A binder at this site on a MoaD/ThiS family protein has to cover hydrophobic side chains on a β-sheet and a neighboring loop while accommodating the polar and charged groups around them.

Target sequence: MPKVNVNYFANLRELMGVREEKYKVKEGTTLADLLLTHIPNKHPKVSERWKIQVFEIEGGEIKYERDGTPSLKYLVLINGISYTSIREGKKRPGLRYKLKDGDDISILPPVGGG

The starting design was an 80-residue minibinder that met the site with its second and third helices.

Starting sequence: DVDGLAEEAIRLINKAYKAGAISEEKFKFYMNMANGLRDFYRKVVLKLPKGSNSETYAEAAREGLKKLIKKLKEILAAHQ

Folding the sequences together gives this model.
């Protein structure tokens, strides 16, 4: 089972109550699964606030892109590289990036302080 | 500073690889991380306007590089 580390910054540290924590996930788990399911499930008391802070909200619900992945407000680095910049061959998996053992994920507030 | 931390991380990655303390796969992994954090700082953090989250982003880059440096020092110490 891949083990990944998640680092929280700014107001997420207060919301989550920790600066970082580890997740054990099964093979094939994506970045989207981590953000939508694994993190909020580990923190049920703040799961709704997590979703409202991290994702774009439209009509009271998470806004989804045409490709079926959620629209993020927050910046996410995977091993120091923005998830939007990572390539698997000629394709960029984006939020469908499959988590690997030893991955270090950083979740950062949006650009512009907003 | 972030550039200094990145240079130290890269120096230690090279040292660990030459000493046989890390595999070629780990070498590429750590180099991508160090360069990725430096590029994030240079291309994103330094271009942020005043009143933005620039200090938080700089902190993330520094923390990532410091953890990498600590990890490499531990690997090198254990290899002896």
């Amino acid at each position: 089972m891949p083990k990944v580390n998640v680092n929280y910054f700014a107001n997420l540290r207060e919301l989550m109550g920790v600066r970082e924590e580890k997740y054990k996930v099964k093979e094939g788990t994506t970045l989207a699964d981590l953000l939508l399911t694994h993190i909020p499930n580990k923190h049920p008391k703040v799961s709704e606030r997590w979703k409202i802070q991290v994702f774009e909200i439209e009509g009271g619900e998470i806004k989804y892109e045409r490709d079926g992945t959620p629209s993020l407000k927050y910046l996410v680095l995977i091993n120091g590289i923005s998830y939007t910049s990572i390539r698997e061959g000629k394709k960029r998996p984006g939020l469908r990036y499959k988590l690997k053992d030893g991955d270090d994920i950083s979740i950062l507030p949006p650009v512009g302080g907003g | 500073d972030v550039d200094g931390l990145a240079e130290e991380a890269i120096r230690l990655i090279n040292k660990a690889y030459k000493a046989g303390a890390i595999s070629e796969e780990k070498f590429k992994f750590y180099m991508n991380m160090a360069n990725g954090l430096r590029d994030f700082y240079r291309k994103v953090v330094l271009k942020l306007p005043k009143g933005s989250n620039s200090e938080t982003y700089a902190e993330a880059a520094r923390e990532g590089l410091k953890k990498l440096i600590k990890k490499l020092k531990e690997i090198l110490a254990a290899h002896q």

All structures and binding outcomes described here were estimated by computation, and none has been measured.

Trial 1 made the substitution F40->Y in binder helix 2, where the phenylalanine rested against target L75, L77 and L108. The predicted effect on binding was severely detrimental. The variant could not be placed reliably on the target, but a plausible cause was the cost of burying a hydroxyl among leucines.

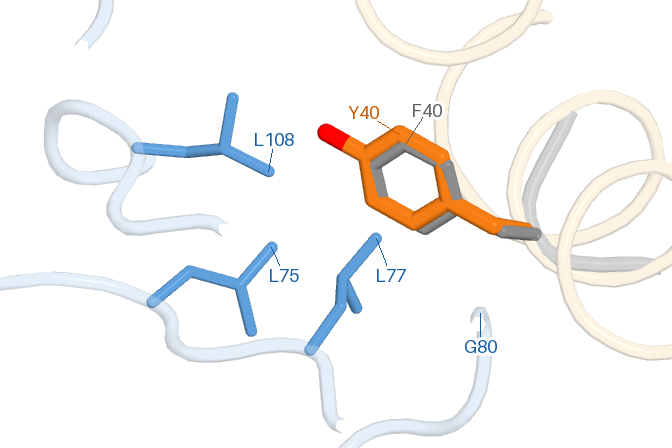
F40->Y laid onto the earlier pose, with the old side chain gray, the new one orange and target L75, L77, G80 and L108 blue. Dashes in these pictures mark polar contacts in a single prediction; the text follows the consensus of the predictions, so the two can differ.

Trial 2 tested Y57->S in helix 3. The tyrosine contacted target L75, L108, P109 and V111 and hydrogen-bonded to the backbone of the last two. The variant behaved as a compromised binder in the prediction. Its pose was uncertain, though serine was probably too short to supply either kind of contact.

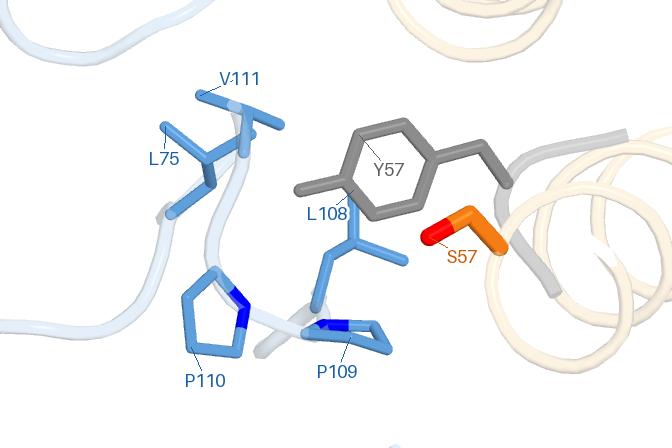
Y57->S beside target L75, L108, P109, P110 and V111.

Trial 3 introduced K67->R in helix 3, where lysine formed a hydrogen bond with target N7 and a salt bridge with target E20. The modelled variant seemed to bind more strongly than the start and became the best design so far. Arginine kept the hydrogen bond, also lay against N7, and paired with target D104 instead of E20. Its broad, flat guanidinium group may have suited this polar patch better. Elsewhere, binder E59 gained contact with target F9, and binder F40 lost target L108.

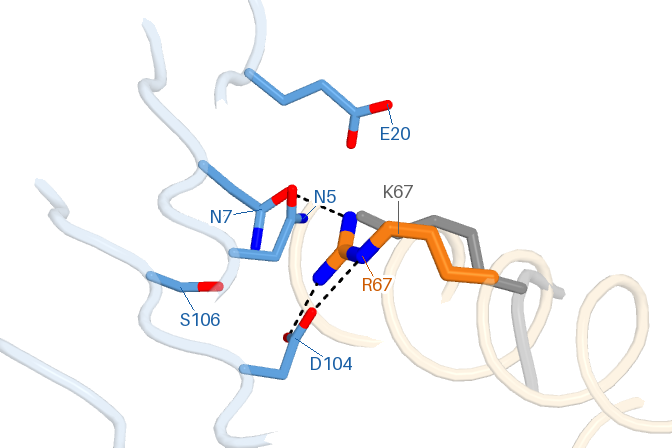
K67->R among target N5, N7, E20, D104 and S106.

Trial 4 applied R67->N to the arginine now linking target N7 and D104. As a result, predicted affinity was lost, and arginine stayed. Asparagine only grazed target N5, N7, E20 and D104, suggesting that the position needed reach, positive charge or both.

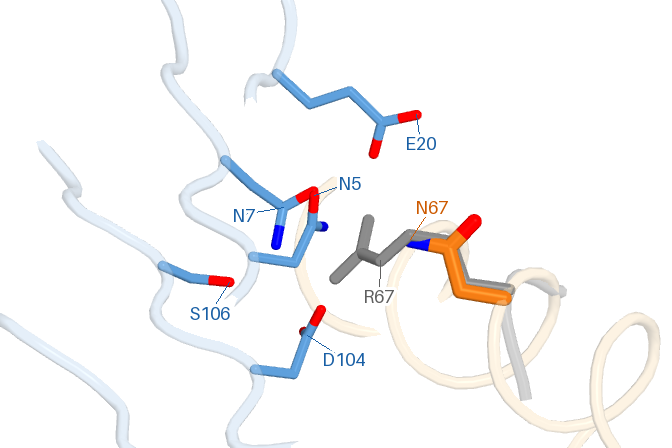
R67->N among target N5, N7, E20, D104 and S106.

Trial 5 placed L48->F in a binder loop, where leucine touched target V111. With phenylalanine in place, computed binding was far weaker than for the best design so far. The ring still touched V111, binder F40 regained target L108, and binder Y57 added a hydrogen bond to the backbone of target P110. These contacts did not explain the drop.

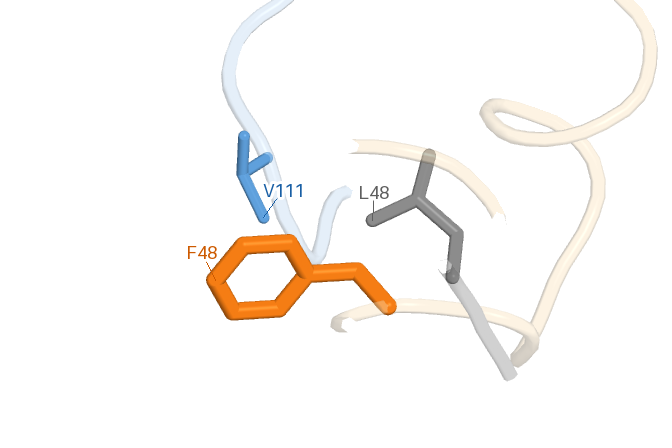
L48->F next to target V111.

Trial 6 made K43->N at a helix 2 position with no persistent target contact. The predicted effect was favorable, and the substitution was carried forward with R67. Asparagine made no lasting contact either, although binder M33 now reached target D104. Any benefit was presumably indirect.

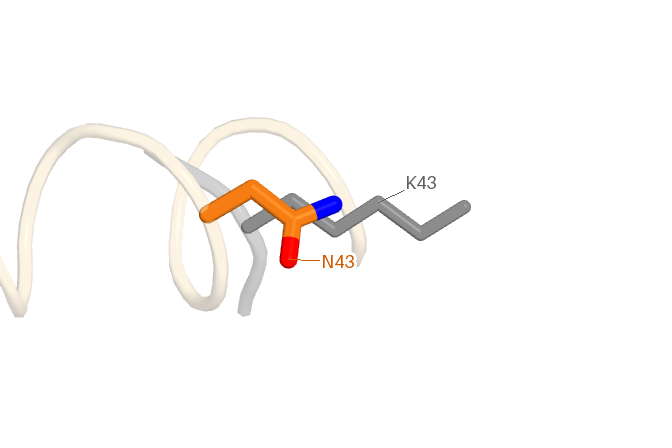
K43->N, with no target residue near enough to draw.

Trial 7 tested M33->Y in helix 2, where methionine lay against target N79 and D104. The variant was predicted to be a poorer binder. Tyrosine kept both contacts, added target G80 and hydrogen-bonded to D104, so the contacts alone gave no reason for the decline.

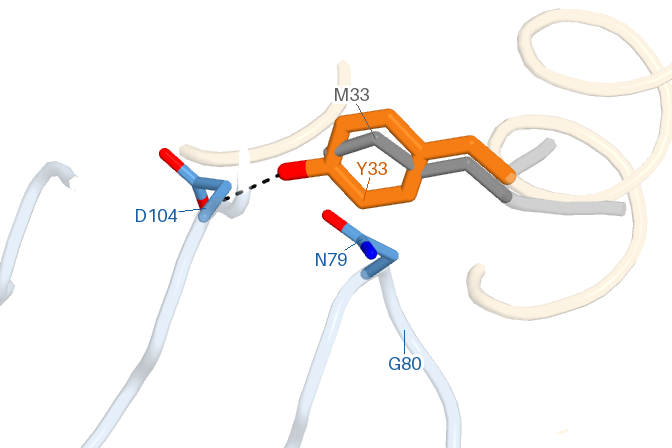
M33->Y beside target N79, G80 and D104.

Trial 8 introduced F40->I, replacing the ring that rested on target L75 and L77. The variant seemed, by computation, to bind far less strongly than the best design so far. No dependable pose emerged. Together with the tyrosine result, this suggested that the patch favored a side chain both aromatic and wholly nonpolar.

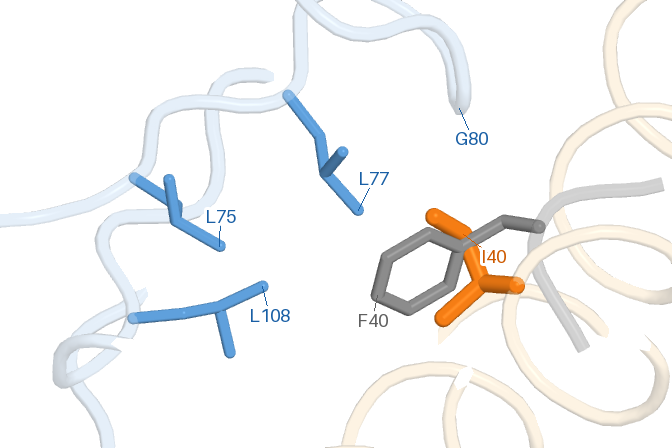
F40->I facing target L75, L77, G80 and L108.

Trial 9 made N53->E in helix 3. The asparagine touched target P109 and hydrogen-bonded to the backbone of target P110. As a result of the substitution, much predicted affinity was lost. Glutamate held no stable contact and the pose shifted, while binder M33 left target D104 and binder Y57 lost its hydrogen bond to target V111. Unlike an amide, a carboxylate cannot donate a hydrogen bond to a backbone carbonyl, which may have loosened this end of the interface.

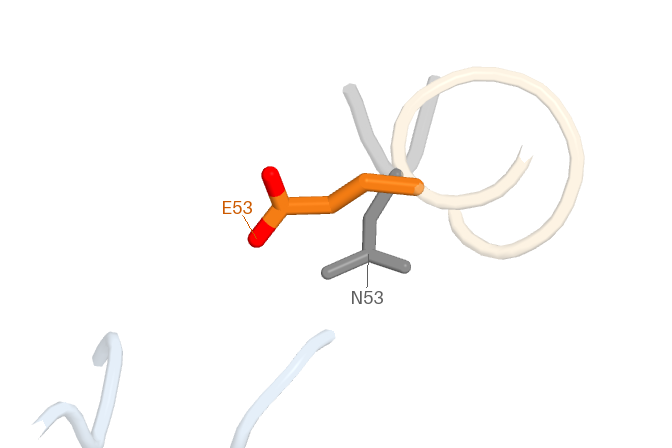
N53->E, with the old binder laid onto the new pose and no target residue near enough to draw.

Trial 10 tested N32->Y in helix 2, where asparagine only brushed target N79 and I81. With tyrosine in place, modelled binding was weaker. The ring settled against I81, but binder M33 lost target D104 and binder E63 lost its salt bridge to target R19. Fitting the larger residue may have disturbed the interface elsewhere.

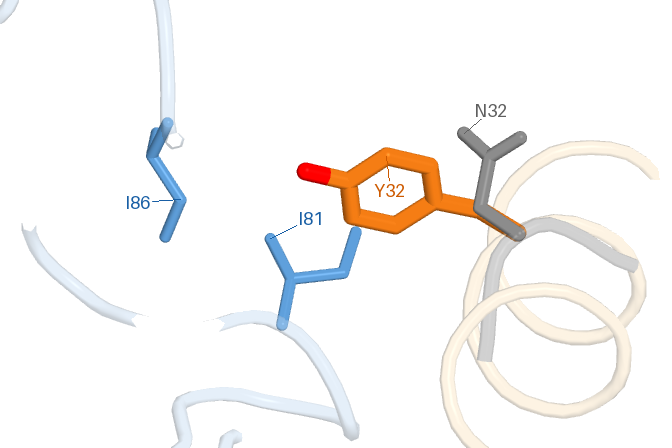
N32->Y near target I81 and I86.

Trial 11 introduced E63->M in helix 3, where glutamate formed salt bridges with target R13 and R19. The predicted effect was neutral, and glutamate was retained. Methionine found no regular partner, binder F29 gained target G102, and binder M33 lost target D104. The salt bridges apparently added little, as is common for ion pairs exposed to water.

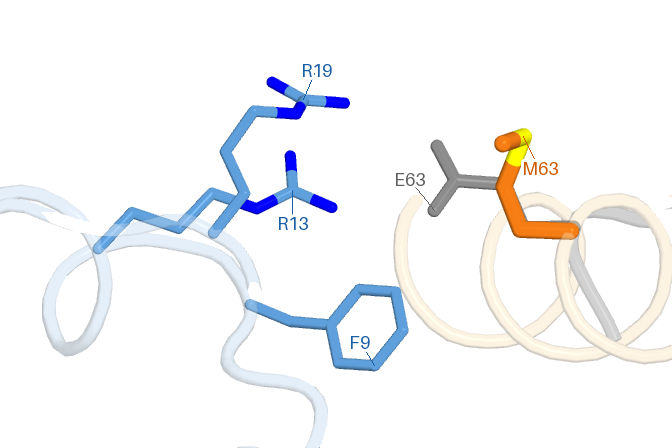
E63->M near target F9, R13 and R19.

Trial 12 made A60->M in helix 3, where alanine sat against target F9 and L108. The modelled variant behaved as a severely compromised binder. Methionine also reached target L77 and S106, but binder M33, L48 and Y57 lost their packing against target D104, V111 and P109, respectively. The longer side chain probably acted as a wedge between helix and sheet.

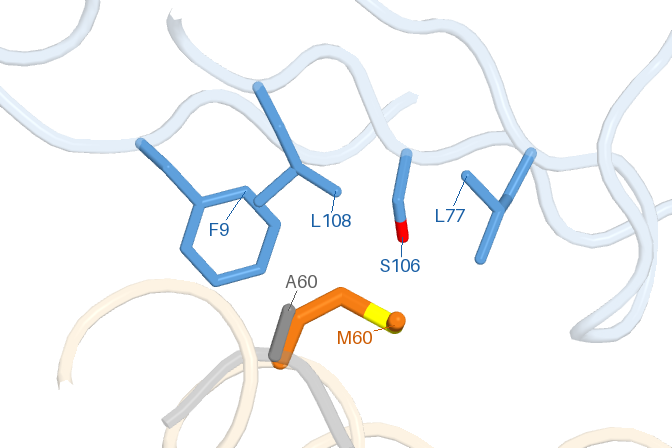
A60->M facing target F9, L77, S106 and L108.

Trial 13 tested M33->Q at the methionine contacting target N79 and D104. In the prediction, the variant seemed to bind about as strongly as the best design so far, which was kept. Glutamine touched only N79. Given the tyrosine result, a slim, flexible chain may have mattered more here than hydrophobicity.

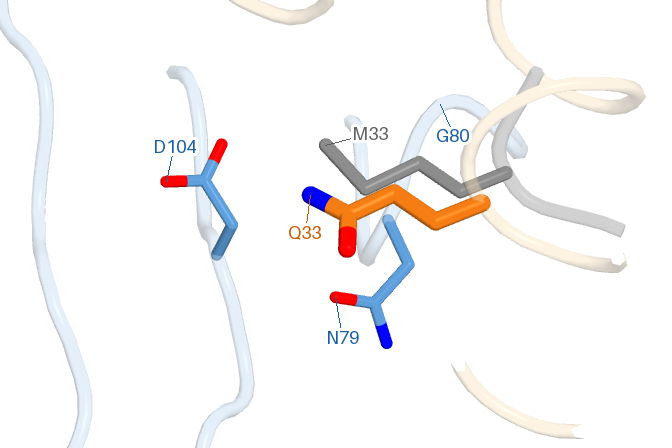
M33->Q beside target N79, G80 and D104.

Trial 14 introduced L37->Y in helix 2, where leucine touched target G80. As a result, a great deal of predicted affinity was gained, and this became the best design so far. Tyrosine covered target N79 and G80 and hydrogen-bonded to target D104, while binder F29 gained target G102. Glycine leaves the loop backbone accessible, and a flat ring likely covered it better than branched leucine.

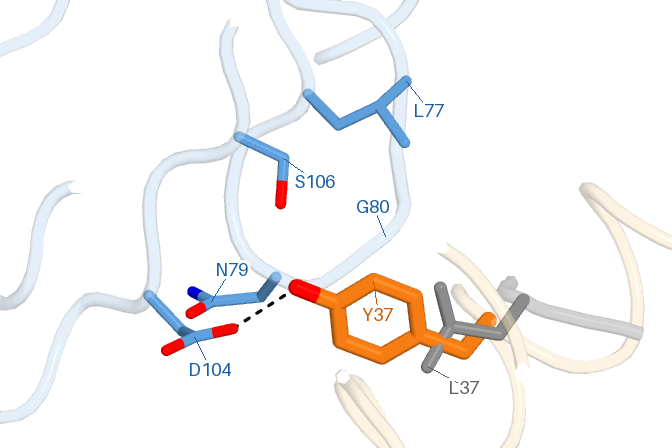
L37->Y among target L77, N79, G80, D104 and S106.

Trial 15 made K26->R in helix 2, where lysine scarcely reached target D101. With arginine in place, expected binding was about the same, so lysine stayed. Arginine hydrogen-bonded to the backbone of D101, and binder Y37 gained a hydrogen bond to target S106. These bonds may merely have replaced similar ones with water.

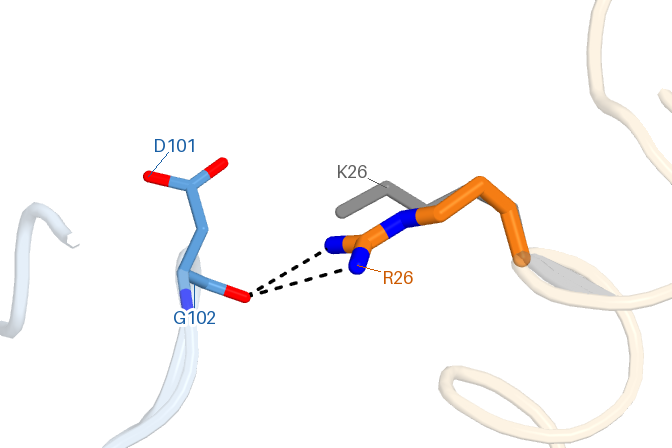
K26->R near target D101 and G102.

Trial 16 tested L48->Y at the loop leucine resting on target V111. The computed effect on binding was detrimental. As with phenylalanine, the V111 contact survived and binder Y57 gained a hydrogen bond to the backbone of target P110. The loop apparently preferred leucine to either ring, for reasons the contacts did not reveal.

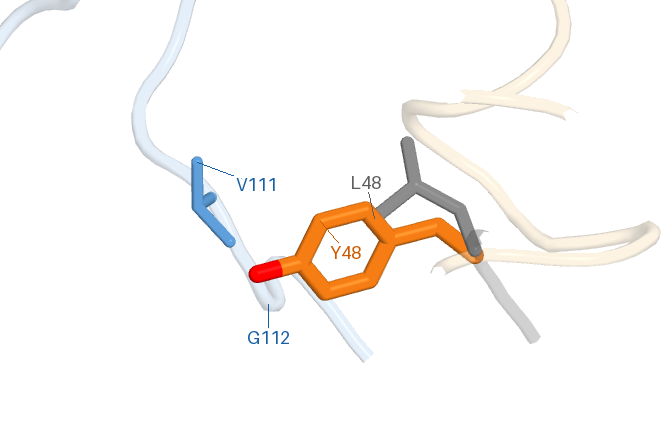
L48->Y next to target V111 and G112.

Trial 17 applied Y37->F to the tyrosine that covered target N79 and G80 and hydrogen-bonded to target D104. The variant behaved as an equivalent binder in the prediction, and tyrosine was kept. Phenylalanine covered the same two residues without the hydrogen bond, implying that the ring supplied most of the advantage over leucine.

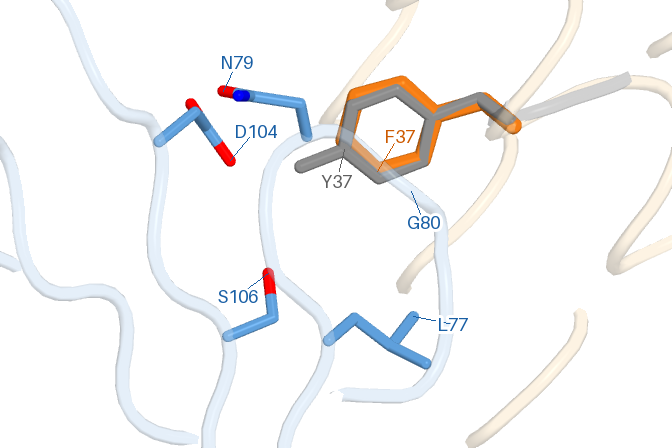
Y37->F among target L77, N79, G80, D104 and S106.

The best design overall carried L37->Y, K43->N and K67->R. Its interface was modelled with confidence, and its predicted binding was far better than that of the start.

Final sequence: DVDGLAEEAIRLINKAYKAGAISEEKFKFYMNMANGYRDFYRNVVLKLPKGSNSETYAEAAREGLKRLIKKLKEILAAHQ

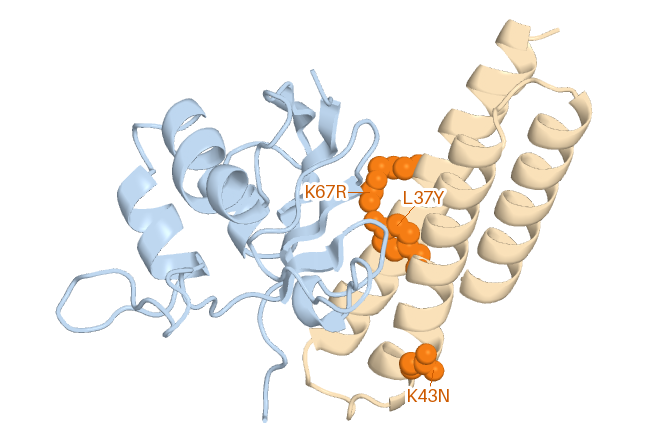
The final complex, with the target pale blue, the binder pale orange and the side chains that differ from the start as orange spheres.

For this target, the predictions favored a closely fitted nonpolar center: binder F40 on target L75, L77 and L108, a small residue such as alanine at binder position 60 against target F9 and L108, and an aromatic ring at binder position 37 over target N79 and G80. Along the target loop from P109 to V111, they favored binder L48 for packing, with N53 and Y57 providing both packing and hydrogen bonds to the backbone. Arginine was preferred at binder position 67, between target N7 and D104, and asparagine over lysine at 43, away from direct contact. Binder positions 26, 33 and 63 tolerated arginine, glutamine and methionine, respectively.

The changes to avoid in the binder, by the same predictions, were tyrosine or isoleucine at 40, bulk at 60, glutamate at 53, short side chains at 57 or 67, and aromatic rings at 32, 33 or 48. Extra contacts alone were a poor guide, since several variants added them and still lost predicted affinity.